The surface covered by this 94-residue minibinder belongs to a MarR-family DNA-binding transcriptional regulator from Halanaerobiales. It comprises a helical stretch rich in lysine and arginine, the start of a second helix, and a loop leading into a third, where small polar side chains mix with hydrophobic ones.

Target sequence: MNLNQEIMNLNKETRDIDNLIRDINKYLVQFTKRNLKKNGLTMPRFKVLWNIKKNQPVNMSFLHKKMYMANSTLTVIVDKLVDEKFVKRYRSPEDRRVVLLELTESGDKLLCKMIYVRQSFLEKALIDLDLQEQDEVIESISSVRNNLEGLLKKGDDVDECR

Starting binder sequence: MPAFTKEHPGYAKLFNIIVGNLEELKENEYLTEEEKEEAQEVIEELQEEKTFKEAFIKANEFVQEVADYPDVQPIVESMLEIEKQMLEIEKELQ

Here is the predicted structure of the unmutated complex.
């Protein structure tokens, strides 16, 4: 109740967009977790597989920087994925001191299956939008994302000047 | 080489922060009722862990399971700070 006064100082469209983003994220997370569970995965294991796929071969230092996750937890997750043969760990041919991670064939297949499942759910949510309307959603979301990225960069530039 | 266990004077303080974080998750409007029940189960399971590291990892696996929900980020940050303090204590025990 006390927060209602401050929220009402923003325009209605900003408040509506914020609430919609939070709700959409909630439903995508809930659906994804339900289907991960059916396939023996957790959300953090899924995110580790996806980050390895996007950037492989990678080392643990890269994953630590990329993922906002306690190092002890990340290590346990990677060790479990290696034990389950979804991730392979090997020494770099170019520098044997460097240990690299990649998905195995089975890890890649599992990851691709779960990405497909998640995106198919989203596609069903778009069924009432024709192609033009879908393009308009893409344009609007892209503009908001780009503007947010720019505002964060301007904050860095302003801090450096001060 | 002694482990960071309940006998250490720093254990209870950090453990209580972990439990407080999990209790706060039970109040998050975006967690499902099943996820709130899971948080309670984790709280109970932590009592049985033998080392702080085992308790931390179990709790943090749950926090990471729900980390993408709105309003969970401050709890993720709290867990990162707890890990930092855990590692400092473990280094001292070496």
């Amino acid at each position: 109740m006390n927060l209602n006064q401050e929220i009402m100082n923003l325009n209605k469209e900003t408040r509506d967009i914020d609430n919609l983003i939070r709700d959409i994220n909630k439903y995508l997370v809930q659906f994804t977790k339900r289907n991960l569970k059916k396939n023996g995965l957790t959300m953090p294991r899924f995110k580790v597989l996806w980050n390895i796929k996007k950037n492989q071969p990678v080392n643990m230092s890269f994953l630590h920087k990329k993922m906002y996750m306690a190092n002890s937890t990340l290590t346990v997750i990677v060790d479990k994925l290696v034990d389950e043969k979804f991730v392979k760990r090997y020494r770099s041919p170019e520098d044997r001191r460097v240990v690299l991670l990649e998905l195995t064939e089975s890890g890649d297949k599992l990851l691709c299956k779960m990405i497909y499942v998640r995106q198919s759910f989203l596609e069903k949510a778009l069924i009432d939008l024709d192609l033009q309307e879908q393009d308009e959603v893409i344009e609007s979301i892209s503009s908001v994302r780009n503007n947010l990225e720019g505002l964060l960069k301007k904050g860095d530039d302003v801090d450096e000047c001060r | 080489m002694p482990a960071f266990t309940k006998e250490h004077p720093g254990y209870a303080k950090l453990f209580n922060i972990i439990v407080g974080n999990l209790e706060e998750l039970k109040e998050n409007e975006y967690l499902t009722e099943e996820e709130k029940e899971e948080a309670q189960e984790v709280i109970e399971e932590l009592q049985e862990e033998k080392t702080f590291k085992e308790a931390f990892i179990k709790a943090n696996e749950f926090v990471q399971e729900v980390a993408d929900y709105p309003d969970v980020q401050p709890i993720v940050e709290s867990m990162l700070e707890i890990e930092k303090q855990m590692l400092e204590i473990e280094k001292e025990l070496q």

Every structure and binding outcome described here is computed, not measured.

The first mutant combines Asn60→Phe + Glu65→Leu in binder helix 3. Asn60 hydrogen-bonds to target Thr73, while Glu65 forms a salt bridge with target Lys33, hydrogen-bonds to the Met43 backbone and lies against Thr42 through Pro44. With this pair, predicted binding worsens greatly. No reliable bound arrangement emerges, so lost polar pairing is only a plausible cause, and neither swap can be singled out.

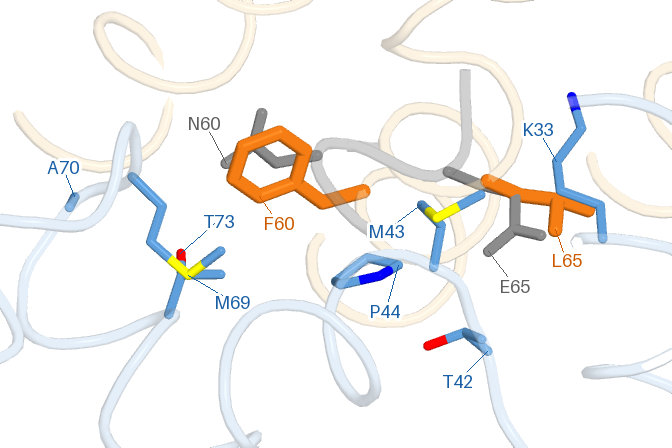
Asn60→Phe + Glu65→Leu near target Lys33, Met43 and Thr73, with old side chains gray, new ones orange and target residues blue. Each close-up shows one of several predicted models, with close polar atoms joined by dashes; a bond that most other predictions lack is treated as absent in the text.

Tyr69→Gln + Pro70→Leu alters a binder loop, where the tyrosine rests on target Lys26, Val29 and Gln30 and the proline on target Arg22. When these swaps enter the starting design, modelled binding is much weakened. Both new side chains only graze the target, suggesting that the two rings supply a fit that flexible replacements lack.

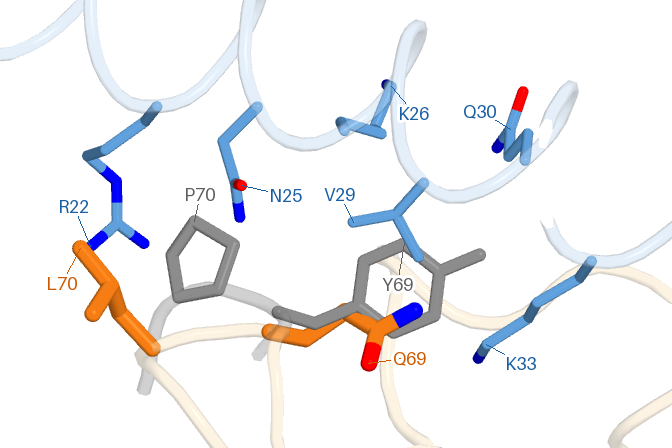
Tyr69→Gln + Pro70→Leu beside target Arg22, Lys26, Val29 and Gln30.

Glu83→Asn changes a helix 4 residue that touches target Ala70 and Asn71 and hydrogen-bonds to the Ser72 side chain and the backbones of Asn71 and Ser72. Predicted affinity decreases sharply. Asn83 keeps only the Ala70 contact. Backbone amides at the start of a helix welcome a carboxylate, which a shorter, neutral side chain probably cannot replace.

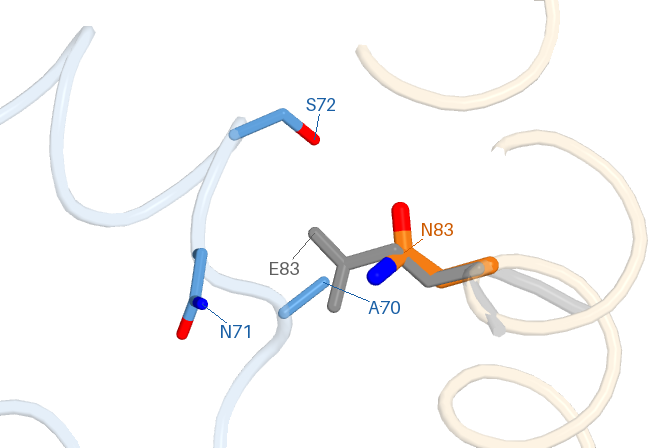
Glu83→Asn beside target Ala70, Asn71 and Ser72.

Tyr30→Glu + Glu83→Asn repeats that swap and replaces a loop tyrosine that hydrogen-bonds to target Arg22 and leans on Arg22 and Lys26. Computed binding worsens against the starting design, though less than with Glu83→Asn alone. Glu30 pairs with target Lys26, despite the like charge of target Asp23 nearby, and Asn83 now bonds to Ser72. The added salt bridge may soften the loss.

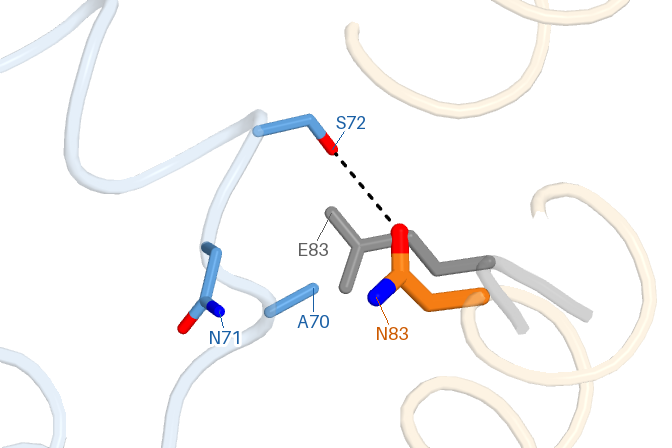
The Glu83→Asn swap of this pair, with target Ala70, Asn71 and Ser72.

Tyr30→Phe + Lys53→Glu changes the same tyrosine and a helix 3 lysine that merely brushes target Ser72. With both introduced, predicted binding is essentially unchanged, and neither is retained. Phe30 loses the hydrogen bond but still covers target Arg22 and Lys26, while Glu53 stays peripheral. The hydroxyl appears dispensable.

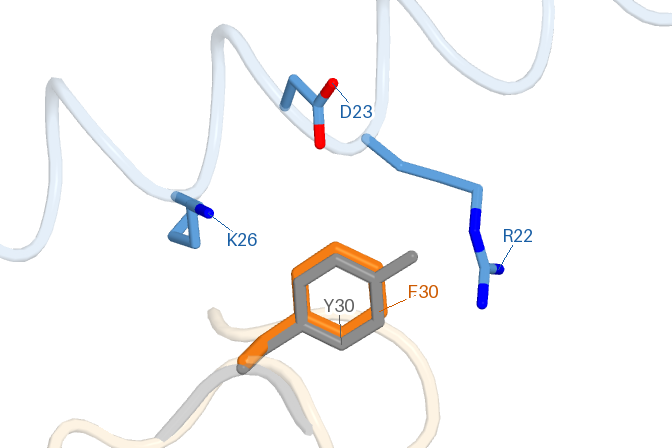
Tyr30→Phe near target Arg22, Asp23 and Lys26.

Glu65→Val + Glu83→Gln replaces the acids that engage target Lys33 and Met43 at one site, and Asn71 and Ser72 at the other. Expected affinity falls steeply. The binder can no longer be placed with confidence, perhaps because two charged anchors go at once.

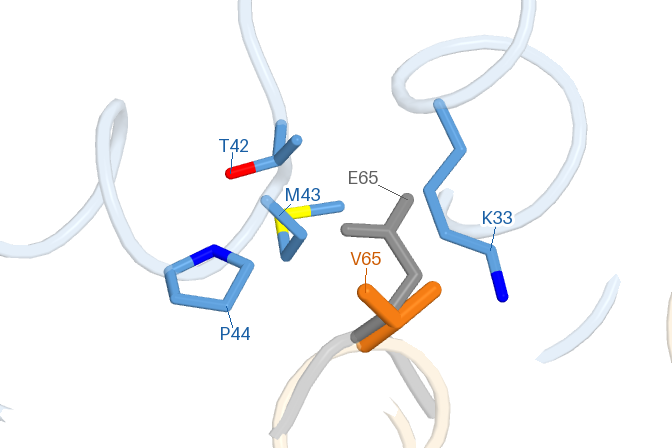
Glu65→Val with target Lys33, Thr42, Met43 and Pro44.

In helix 4, Glu83→Lys + Met86→Gln exchanges the acid bonded to target Asn71 and Ser72 and a methionine that scarcely reaches Ser72. The predicted consequence is far poorer binding. Lys83 contacts Ala70 and bonds to Ser72, Gln86 has no steady partner, and binder Leu80 leaves target Ala70. Like asparagine, lysine misses the backbone hydrogen bonds, which probably matter more than the bond to the serine side chain.

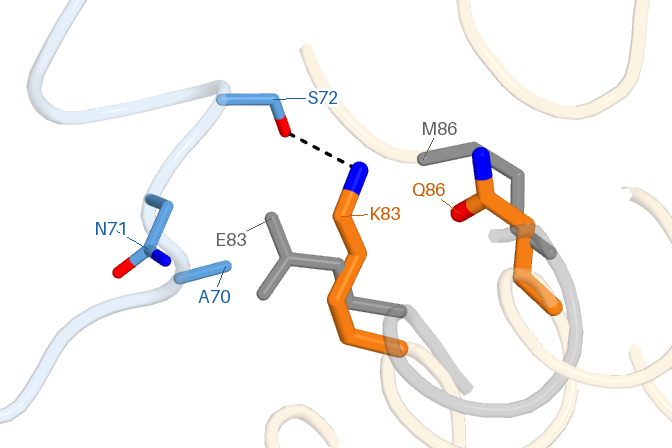
Glu83→Lys + Met86→Gln near target Ala70, Asn71 and Ser72.

Glu65→Gln neutralizes the salt-bridge partner of target Lys33 while keeping its size. When it is introduced, modelled binding is weakened. Gln65 still touches target Lys33 and Pro44 and bonds to the Met43 backbone, but the salt bridge and some packing disappear. Charge seems to contribute something that hydrogen bonding alone cannot.

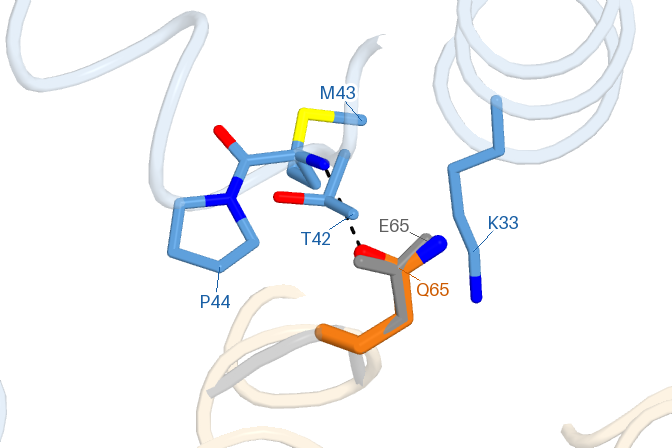
Glu65→Gln among target Lys33, Thr42, Met43 and Pro44.

Asp68→Phe + Glu83→Arg replaces a loop aspartate, which pairs with target Lys47 and bonds through its backbone to target Asn25, along with the glutamate facing target Ser72. Predicted affinity decreases greatly. No dependable complex is available to explain this, and since changing position 83 can be costly by itself, the effect of Phe68 remains unknown.

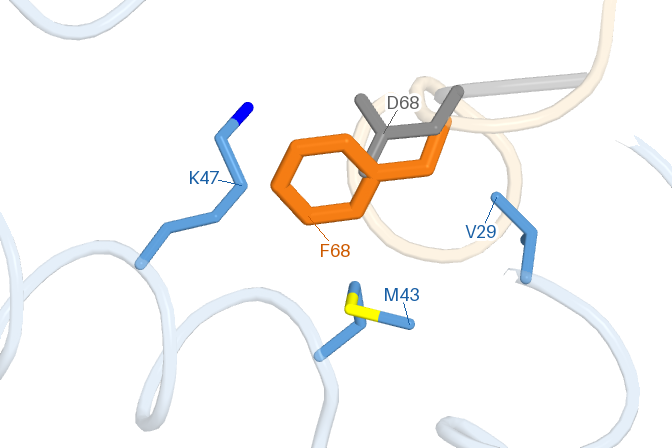
Asp68→Phe near target Val29, Met43 and Lys47.

Glu65→Arg + Glu77→Gln reverses the charge facing target Lys33 and alters a helix 4 residue lying against target Tyr68. Here computed binding worsens severely. Arg65 touches target Thr42 and Pro44 but makes no salt bridge. Gln77 hydrogen-bonds to Tyr68, which loses contact with binder Gln73. A positive charge beside Lys33 is a likely liability, although the two swaps are not separated.

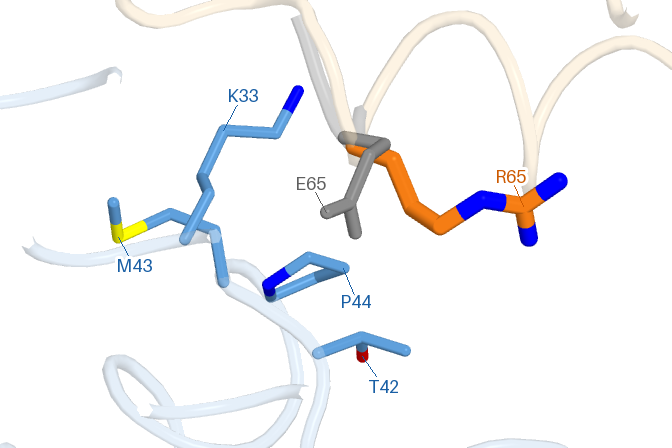
Glu65→Arg with target Lys33, Thr42, Met43 and Pro44.

Glu65→Asp shortens the acid between target Lys33 and Met43 by one methylene. When it enters the starting design, predicted binding is improved, making this mutant the best design so far. Asp65 retains the salt bridge, the Met43 backbone bond and the contact with target Pro44. It sheds the same packing as Gln65, which supports charge as the important feature. A shorter side chain may also lose less freedom on binding.

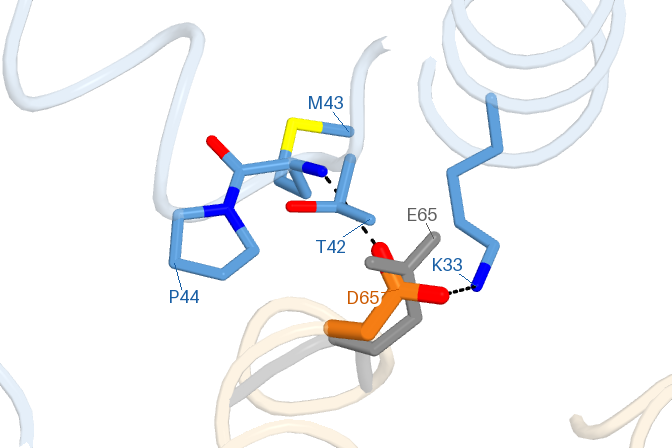
Glu65→Asp among target Lys33, Thr42, Met43 and Pro44.

On this new background, Glu61→Leu + Glu77→Phe replaces a helix 3 acid paired with target Lys80 and the acid resting on target Tyr68. Expected affinity increases, and both swaps are carried forward. Leu61 trades the salt bridge for contact with target Thr73 and Ile77, while Phe77 lies against Tyr68. Nonpolar side chains plausibly suit both patches, though their separate contributions are unknown.

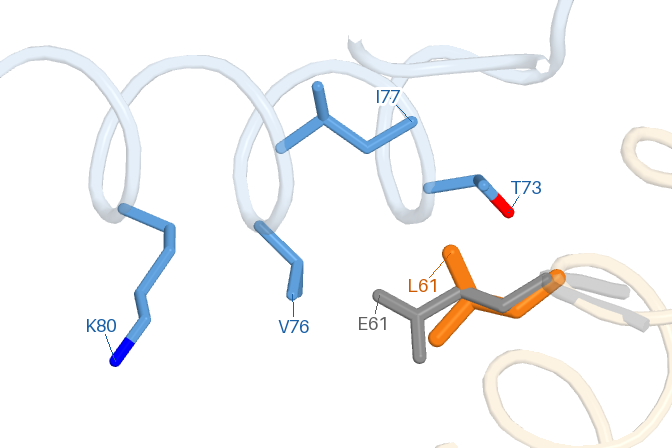
Glu61→Leu near target Thr73, Val76, Ile77 and Lys80.

Leu61→Trp + Gln64→Leu changes that leucine and a helix 3 glutamine nestled against target Pro44 and Met69. Compared with the best design so far, modelled binding becomes far worse. Trp61 touches target Arg45 and Ile77, and Leu64 keeps the glutamine's neighbors while adding target Thr73. These contacts do not explain the loss, though excess bulk or a missing polar amide might.

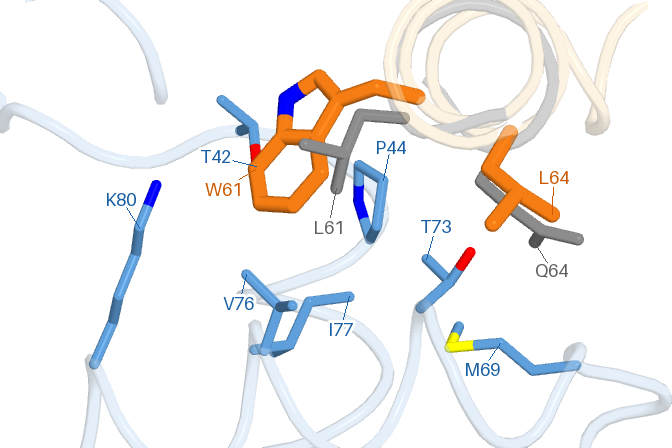
Leu61→Trp + Gln64→Leu with target Pro44, Met69, Thr73 and Ile77.

Glu35→Asp + Asn60→Asp modifies the helix 2 acid paired with target Lys33 and the amide bonded to target Thr73. When they are added to the best design so far, predicted binding is improved, and both stay. Each aspartate preserves the earlier interaction and now also fits against its partner, and binder Glu38 gains a salt bridge to Lys33. Either closer fit or extra negative charge facing a basic surface could be responsible.

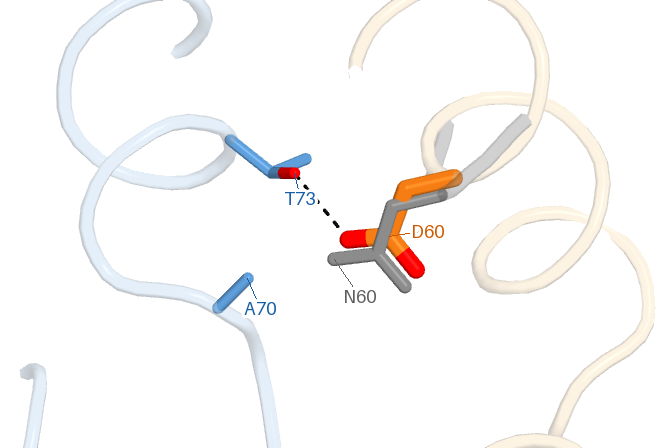
Asn60→Asp beside target Ala70 and Thr73.

Pro9→Glu alters a binder loop residue with no lasting target contact. Computed affinity stays about level with the best design so far, and the swap is not kept. Glu9 also finds no partner, probably because it lies away from the interface.

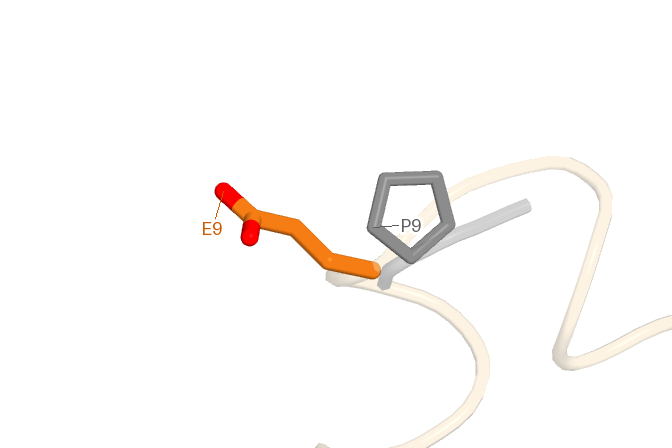
Pro9→Glu, with no target residue close enough to be drawn.

The best design overall carries Glu35→Asp + Asn60→Asp + Glu61→Leu + Glu65→Asp + Glu77→Phe. It is predicted to bind far better than the starting design, with a confidently modelled interface.

Final binder sequence: MPAFTKEHPGYAKLFNIIVGNLEELKENEYLTEEDKEEAQEVIEELQEEKTFKEAFIKADLFVQDVADYPDVQPIVFSMLEIEKQMLEIEKELQ

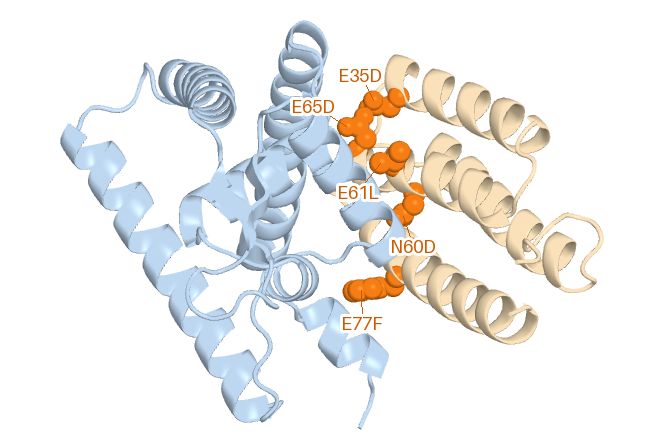
The whole final complex, with the target pale blue, the binder pale orange and side chains that differ from the start as orange spheres.

The predictions favor a binder with two acidic anchors. Position 65, best as aspartate, joins target Lys33 to the Met43 backbone, and glutamate at 83 meets the backbone of target Asn71 and Ser72. Around them, the favored design sets acids at 35 and 38 against target Lys33, and aspartates at 60, 68 and 71 against target Thr73, Lys47 and Arg22, respectively.

For packing, the models favor leucine at 61 on target Ile77 together with phenylalanine at 77 on target Tyr68. They also favor keeping binder Tyr69 and Pro70, while either tyrosine or phenylalanine appears to serve at 30. They argue against neutral or positive side chains at 65 and 83, against glutamine and leucine together at 69 and 70, and against combining tryptophan at 61 with leucine at 64.